# Antibody variants against addiction module toxin RelE

Target, addiction module toxin RelE: MTPRTQEKLRYAVAILETVQPIPTKFVKKLTNTDFYELRVSVDNEVRVILFAADNENINLASSVVLLNGFVKKSTKDYDKEITKAINILRRLL

Starting antibody Fv, each chain numbered sequentially: VH: QVQLVQSGAEVKKPGASVKVSCKASGYTFNKSSLHWVRQAPGQGLEWMGRIYIRLGLAKYAPRLQDRVTMTRDTSTSTVYMELSSLRSEDTAVYYCARIYTKERRDYWGQGTTVTVSS VL: DVVMTQSPLSLPVTLGQPASISCKSSQSLLGLGRNTRLHWFQQRPGQSPRRLIYKVSDQSSGVPDRFSGSGSGTDFTLKISRVEAEDVGVYYCMQQYPFTLTFGQGTRLEIK

Co-folded model of the target and the binder:
Amino acid sequence: MTPRTQEKLRYAVAILETVQPIPTKFVKKLTNTDFYELRVSVDNEVRVILFAADNENINLASSVVLLNGFVKKSTKDYDKEITKAINILRRLL
Amino acid sequence: QVQLVQSGAEVKKPGASVKVSCKASGYTFNKSSLHWVRQAPGQGLEWMGRIYIRLGLAKYAPRLQDRVTMTRDTSTSTVYMELSSLRSEDTAVYYCARIYTKERRDYWGQGTTVTVSS
Amino acid sequence: DVVMTQSPLSLPVTLGQPASISCKSSQSLLGLGRNTRLHWFQQRPGQSPRRLIYKVSDQSSGVPDRFSGSGSGTDFTLKISRVEAEDVGVYYCMQQYPFTLTFGQGTRLEIK
Repeated sequence: MTPRTQEKLRYAVAILETVQPIPTKFVKKLTNTDFYELRVSVDNEVRVILFAADNENINLASSVVLLNGFVKKSTKDYDKEITKAINILRRLL
Repeated sequence: QVQLVQSGAEVKKPGASVKVSCKASGYTFNKSSLHWVRQAPGQGLEWMGRIYIRLGLAKYAPRLQDRVTMTRDTSTSTVYMELSSLRSEDTAVYYCARIYTKERRDYWGQGTTVTVSS
Repeated sequence: DVVMTQSPLSLPVTLGQPASISCKSSQSLLGLGRNTRLHWFQQRPGQSPRRLIYKVSDQSSGVPDRFSGSGSGTDFTLKISRVEAEDVGVYYCMQQYPFTLTFGQGTRLEIK
């Protein structure tokens, strides 16, 4: 990741930790999954898969786990990245 | 209204296994997790683990990890806790529970008494 | 690996008088964000537990105002401003990690 992308990711994480309700600009539910995506839009459409560990509604959760990051190029990327997210979560459990 | 209804009391011999069920109603079953907590006679609460229902993935307490398995059946909105290689120390009341931080209330099953005696 | 230690383990109280229960964690519960994940549960005789207080000081639904929580870091307190007969039972503090939970050993409240 570039330094600029890292800076924007830190800002997005800070919003995730401090702002309620979390603006949909930053976090979106991934339909038909247990996951959300953190959206970081700089030069590329960077996404981070999130899991709300202690409440399925991310706006009510006090623990949110960041799983995998990727650069979104198409909607087909989500199937692979969700599979990776499940495998990461399995290892954390 | 949210309800968690557990299976009935069980009497087992040492070395056997027990499988306790917890049927959930009144909320979206697949989008949740449930905990199992046990309480030996005169003792405190001991967390056993939790299951994330859609994923079918569980986290277990390290002390029980080798003997406990948690599963679910989404068609019946039921979770299961199975404890193997039972000992007299496993005599307890077993609860399933929905405990979410920031929800205004929690929900517990009525408890299932498991007695392990020779 | 957090150990939650409650004191006292047995608390006889005169009806109408205040009660105070301490919970200490072996590690600071100051984590990421603004929420300390420390909760209090009540278990009346013969009943399932129920949560009274979450996030140190927030009341759960249907909990009487006489129950309050406070504390930070490693030291937490549950207070009952005026004990009533229905308050007899065992009280547990509980710490929540992202995936796991840890209960204190419990404090038995009795009317003397």

All structures and binding changes described here were predicted by computation, and none was measured.

## Heavy Lys31Asn and Leu57Trp

With asparagine in place of heavy Lys31 and tryptophan in place of heavy Leu57, the predicted hold on the target was far weaker than that of the parent, the starting design. The lysine had touched target Glu56, and the leucine had rested against the target helix bearing Leu89 and Arg90, and against Leu93 beyond it. Tryptophan may have been too bulky there, but the mutant could not be placed reliably enough to tell.

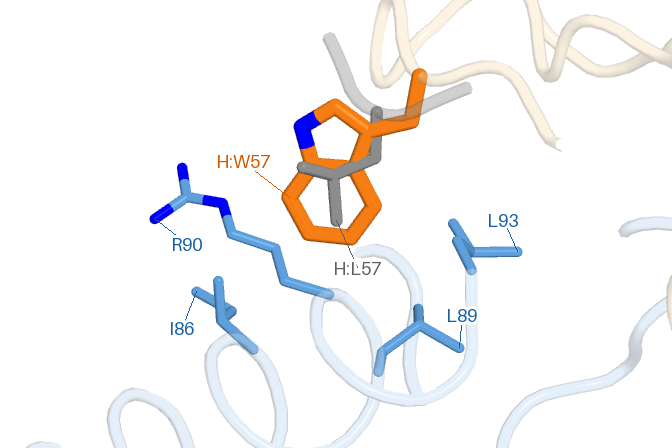
Tryptophan (orange, new) in place of heavy Leu57 (gray, old), with target Ile86, Leu89, Arg90 and Leu93 (blue). Each close-up shows one of several predicted models, with close polar atoms joined by dashes; the text counts only contacts that most of the models share.

## Heavy Tyr52Asp and light Arg37Thr

Following swaps to aspartate in place of heavy Tyr52 and threonine in place of light Arg37, predicted binding was reduced. Aspartate kept the tyrosine's contact with target Phe51 but lost Leu93 and the hydrogen bond to the Ala53 backbone. Threonine lost the arginine's bond to the target Ser62 backbone. Heavy Arg54 also traded its salt bridge with target Asp34 for other contacts, so several losses could have contributed.

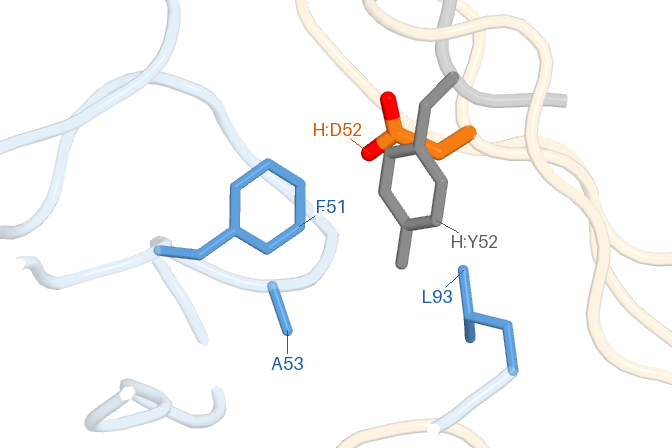
Aspartate in place of heavy Tyr52, with target Phe51, Ala53 and Leu93.

## Heavy Tyr52Ile and Arg54His

Isoleucine in place of heavy Tyr52 with histidine in place of heavy Arg54 was, in short, predicted to be far worse. Isoleucine preserved the packing against target Phe51 and Leu93 but, lacking a hydroxyl, made no bond to the Ala53 backbone. Histidine replaced the salt bridge to target Asp34 with a hydrogen bond and no longer reached Thr33. The polar contacts therefore seemed to matter alongside packing.

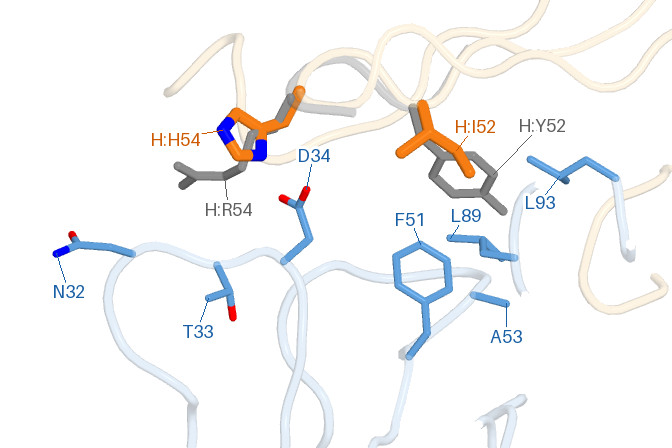
Isoleucine and histidine in place of heavy Tyr52 and Arg54, with target Thr33, Asp34, Phe51, Ala53 and Leu93.

## Light Leu32Ile and Asn35Thr

With isoleucine in place of light Leu32 and threonine in place of light Asn35, modelled binding appeared enhanced. The leucine had only grazed target Glu17, whereas isoleucine lay against Ala61, Ser62 and Val64 and made a backbone-to-backbone hydrogen bond with Ser62. Threonine turned a faint contact with target Ser62 into a hydrogen bond. Together they probably seated light CDR1 more firmly, and this mutant became the parent.

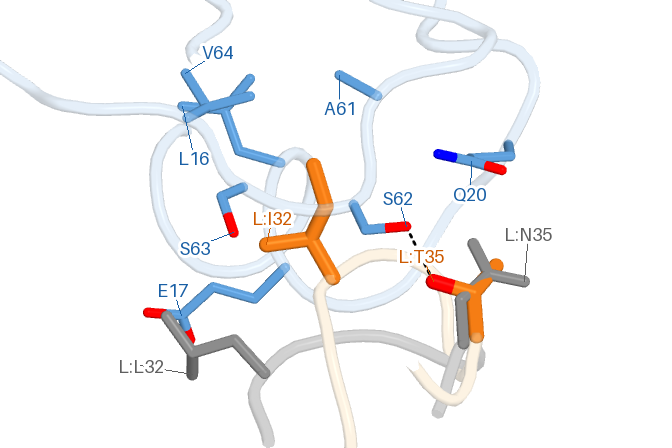
Isoleucine and threonine in place of light Leu32 and Asn35, with target Glu17, Ala61, Ser62 and Val64, the old binder overlaid on the new pose.

## Heavy Leu57Gln and Thr101His, light Pro98Ser

In the mutant with glutamine in place of heavy Leu57, histidine in place of heavy Thr101 and serine in place of light Pro98, the computed hold was far weaker. The leucine had covered target Leu89, Arg90 and Leu93, the threonine had hydrogen-bonded to Asp54, and the proline had touched Ser63. No dependable pose emerged, leaving the cause unresolved.

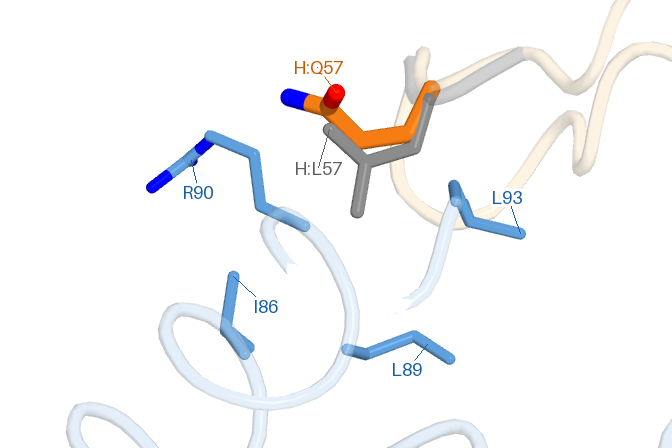
Glutamine in place of heavy Leu57, overlaid on the parent's pose, with target Ile86, Leu89, Arg90 and Leu93.

## Heavy Thr101Val and light Ile32Pro

After valine was put in place of heavy Thr101 and proline in place of light Ile32, predicted binding was reduced. Valine, similar to threonine in shape but without its hydroxyl, lost the bond to target Asp54. Proline lost the packing and backbone bond around target Ser62, perhaps because its ring constrained the loop and removed an amide hydrogen. New bonds from light Arg37 to target Ser62 and Ser63 apparently did not compensate.

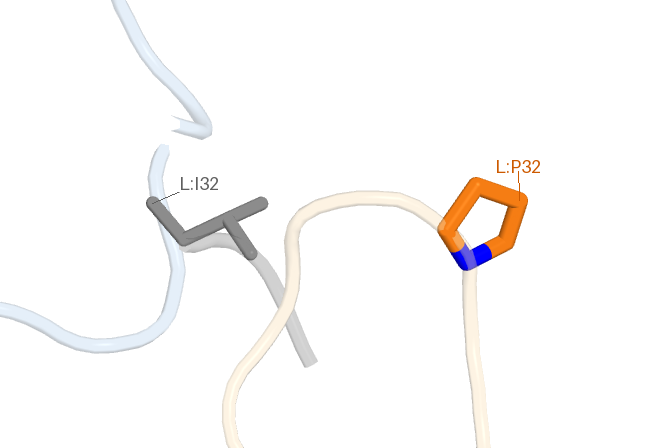
Proline in place of light Ile32, the old binder overlaid on the new pose, with no target residue near enough to draw.

## Light Gly31Glu and Gln96Asn

In a word, the prediction for glutamate in place of light Gly31 and asparagine in place of light Gln96 was worse. Glutamine had rested on target Asp54, which asparagine, one methylene shorter, scarcely reached. Glutamate found no stable partner where glycine had brushed target Ser62. Lost reach and an unpaired charge were both plausible costs.

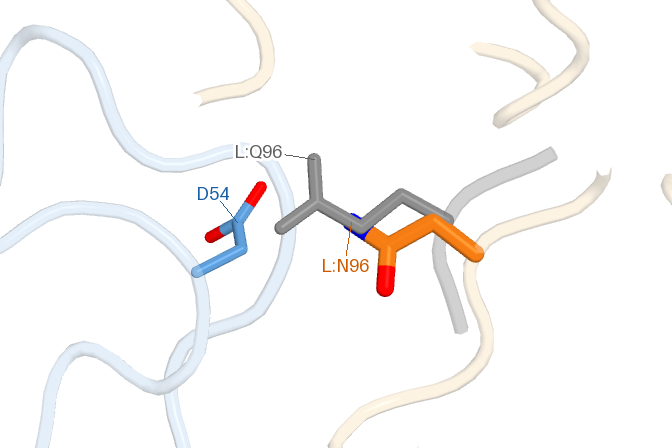
Asparagine in place of light Gln96, with target Asp54.

## Heavy Arg54Asn, light Arg34Ile and Thr35His

With asparagine in place of heavy Arg54, isoleucine in place of light Arg34 and histidine in place of light Thr35, modelled binding appeared diminished. The salt bridge to target Asp34 became a hydrogen bond, and histidine touched target Ser62 without the threonine's bond. Light position 34 remained peripheral. The weakened polar contacts probably outweighed gains elsewhere.

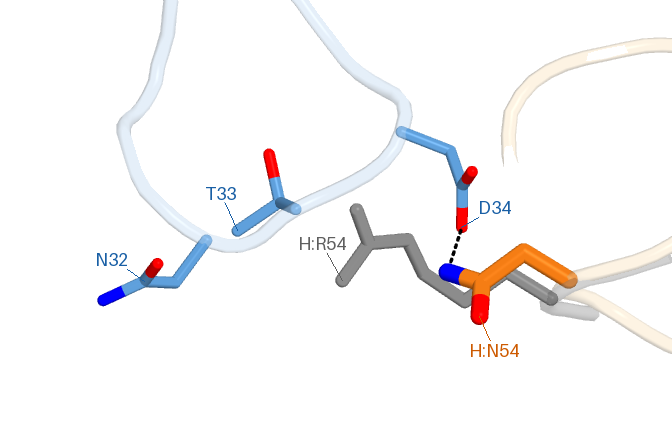
Asparagine in place of heavy Arg54, with target Asn32, Thr33 and Asp34.

## Heavy Arg54Thr and light Phe99Asn

In the mutant carrying threonine in place of heavy Arg54 and asparagine in place of light Phe99, the predicted hold was far weaker. The phenylalanine had occupied a hydrophobic patch formed by target Phe51, Ala53, Val65, Leu89, Leu92 and Leu93. A small amide would likely suit it poorly, and threonine could not supply the salt bridge to target Asp34, though the pose was too uncertain to inspect.

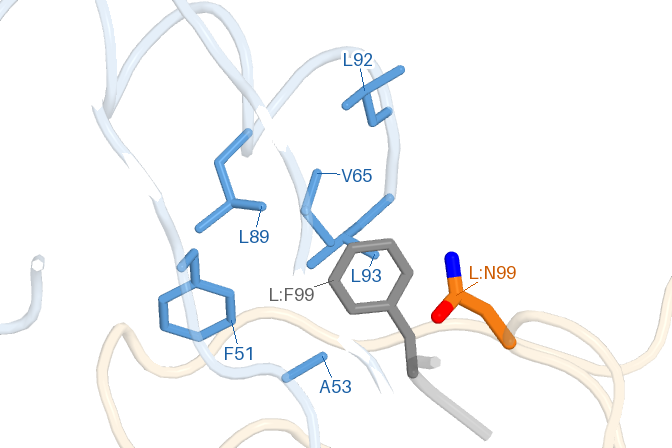
Asparagine in place of light Phe99, with target Phe51, Ala53, Val65, Leu89, Leu92 and Leu93.

## Heavy Arg98Phe and Thr101Arg

Following swaps to phenylalanine in place of heavy Arg98 and arginine in place of heavy Thr101, computed binding was sharply reduced. The new arginine formed a salt bridge with target Asp54 and a hydrogen bond with Ser62. However, the bridge from heavy Arg98 to target Glu56 vanished, and heavy Tyr100 lost target Asn55 and Glu56. Releasing that part of the acidic loop seemed to cost more than the new bridge returned.

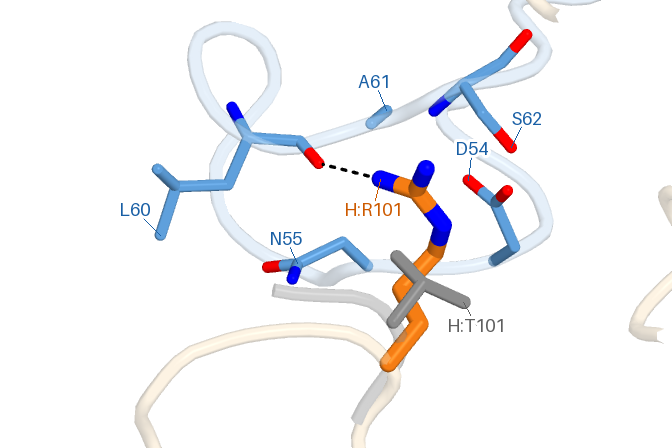
Arginine in place of heavy Thr101, with target Asp54, Asn55 and Ser62.

## Heavy Leu55Arg and light Phe99Ile

Put briefly, arginine in place of heavy Leu55 with isoleucine in place of light Phe99 was predicted to be far worse. The leucine had nestled among target Asp34, Phe35, Phe51 and Ile86, beside the patch under the phenylalanine. Burying a charge or losing the broad aromatic ring could each have hurt, but there was no trustworthy pose to check.

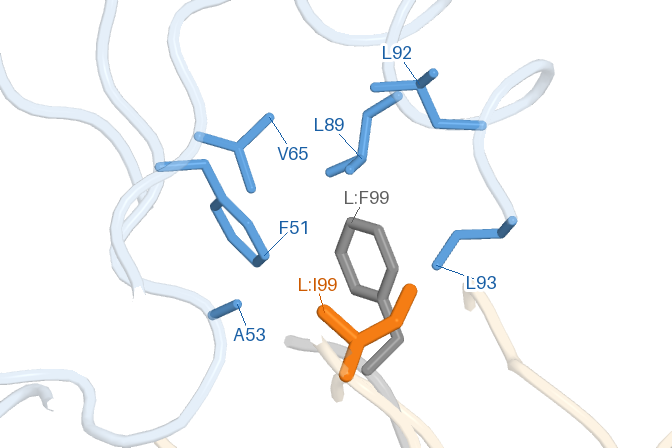
Isoleucine in place of light Phe99, overlaid on the parent's pose, with target Phe51, Val65, Leu89 and Leu93.

## Heavy Tyr52Trp and light Ile32Asn

With tryptophan in place of heavy Tyr52 and asparagine in place of light Ile32, predicted binding appeared diminished. Tryptophan reproduced the tyrosine's contacts, including the bond to the target Ala53 backbone. Asparagine gave up target Ala61, Ser62 and Val64 and merely skimmed Glu17. That made the light swap the likelier cause, although heavy Leu55 also lost target Ile86.

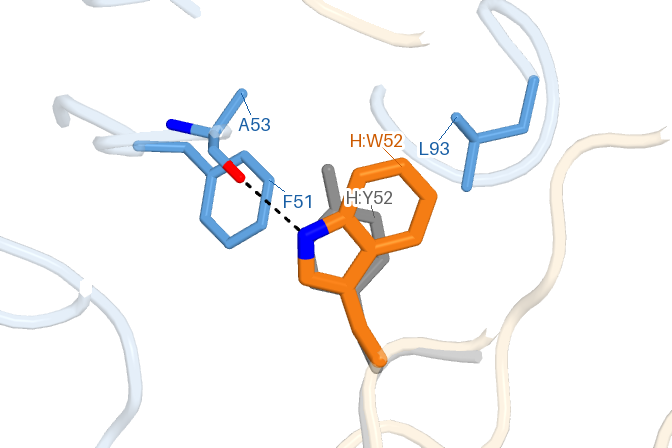
Tryptophan in place of heavy Tyr52, with target Phe51, Ala53 and Leu93.

## Heavy Asn30Thr, light Ile32Arg and Thr35Asn

With threonine in place of heavy Asn30, arginine in place of light Ile32 and asparagine in place of light Thr35, the modelled hold on the target was stronger. Arginine kept the backbone bond with target Ser62 and added hydrogen bonds to Gln20 and the backbones of Leu16, Ile58, Asn59 and Ala61. Its length and donor-rich tip probably suited these clustered carbonyls. Asparagine bonded to the target Ala61 backbone, while heavy position 30 still only brushed target Asp34. All three swaps passed into the new parent.

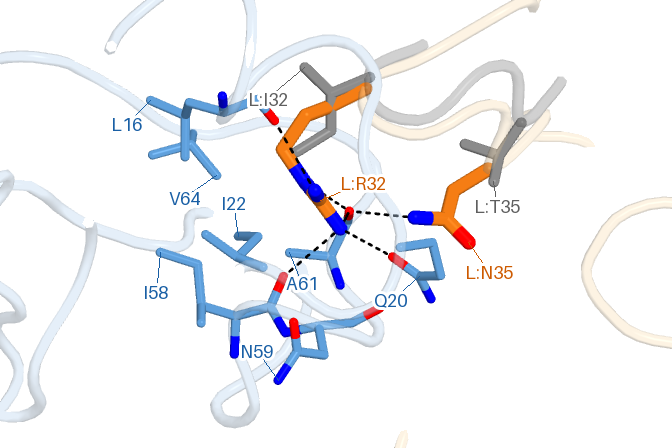
Arginine and asparagine in place of light Ile32 and Thr35, with target Leu16, Gln20, Ile58, Asn59 and Ala61.

## Heavy Lys31Ser and Ala58Trp

Following swaps to serine in place of heavy Lys31 and tryptophan in place of heavy Ala58, predicted binding was enhanced. Direct contacts did not explain it: before and after, these positions made only glancing contact with target Glu56 and Leu93, respectively. The effect may have been indirect, since heavy Tyr100 and Thr101 gained bonds from their backbones to target Asn55, and the tyrosine also bonded to the target Leu60 backbone. This mutant became the parent.

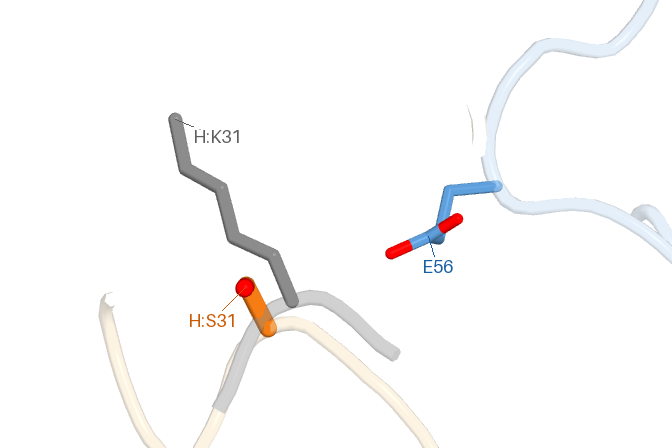
Serine in place of heavy Lys31, with target Glu56.

## Heavy Leu55Pro and Lys102Arg

The computed verdict on proline in place of heavy Leu55 and arginine in place of heavy Lys102 was, simply, far worse. Proline retained target Asp34 but lost Phe35, Phe51 and Ile86. Arginine lay against target Leu60 instead of Glu56, and the bonds recently gained by heavy Tyr100 and Thr101 disappeared. Either the lost hydrophobic packing or the rearranged heavy CDR3 contacts could have been responsible.

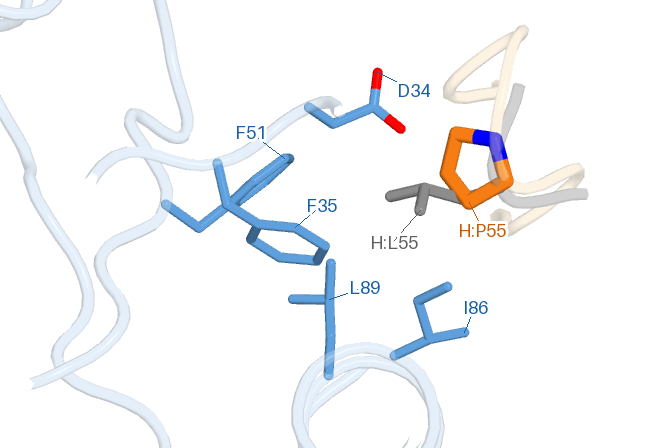
Proline in place of heavy Leu55, with target Asp34, Phe35, Phe51 and Ile86.

## Heavy Tyr100Arg and light Arg32Pro

With arginine in place of heavy Tyr100 and proline in place of light Arg32, modelled binding appeared greatly diminished. Proline, having no hydrogen-bond donor, lost the whole network of light Arg32, and light Gly33 lost its backbone bond with target Glu17. The new heavy arginine gave up target Leu60 for a salt bridge with Glu56, apparently too little in return. The parent was retained.

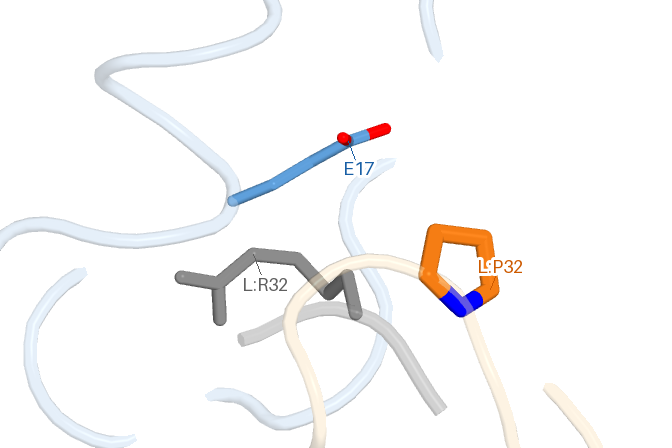
Proline in place of light Arg32, with target Glu17, the old binder overlaid on the new pose.

## The resulting design and what the predictions favored

The best design carried heavy Thr30, Ser31 and Trp58 and light Arg32, with light position 35 back at its starting asparagine. It was predicted to bind far better than the start, and its interface was modelled with confidence.

Final sequence: VH: QVQLVQSGAEVKKPGASVKVSCKASGYTFTSSSLHWVRQAPGQGLEWMGRIYIRLGLWKYAPRLQDRVTMTRDTSTSTVYMELSSLRSEDTAVYYCARIYTKERRDYWGQGTTVTVSS VL: DVVMTQSPLSLPVTLGQPASISCKSSQSLLGRGRNTRLHWFQQRPGQSPRRLIYKVSDQSSGVPDRFSGSGSGTDFTLKISRVEAEDVGVYYCMQQYPFTLTFGQGTRLEIK

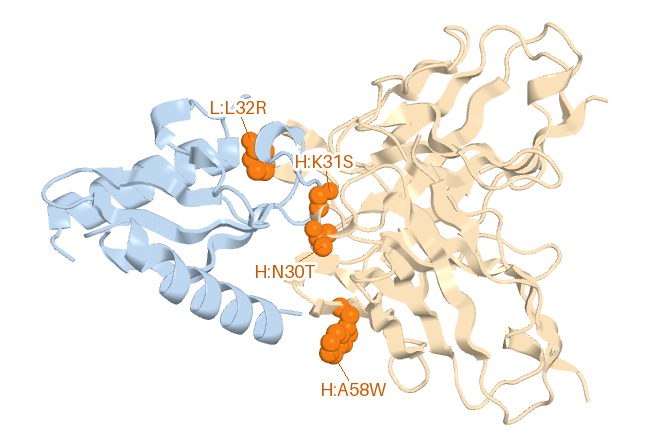
The final complex, with the target in pale blue, the binder in pale orange and side chains differing from the start as orange spheres.

Because every mutant combined swaps, the preferences of single positions remained inferences. On the target's hydrophobic surface around Phe51, Leu89 and Leu93, the predictions favored phenylalanine at light 99, leucines at heavy 55 and 57, and an aromatic hydrogen-bond donor at heavy 52. Beside that surface, target Asp34 was best matched by arginine at heavy 54.

Along target Asp54 to Ser62, the predictions favored hydrogen bonding from heavy Tyr100, Thr101 and Lys102 and light Asn35, with heavy Arg98 and light Gln96 left intact. At light 32 they favored arginine, a long donor able to reach the target backbone near both Leu16 and Ala61.

The swaps to avoid, on these predictions, were proline at light 32 or heavy 55, polar or charged side chains on the hydrophobic surface, extra bulk at heavy 57, loss of the ring at light 99, and new salt bridges obtained at the expense of established contacts.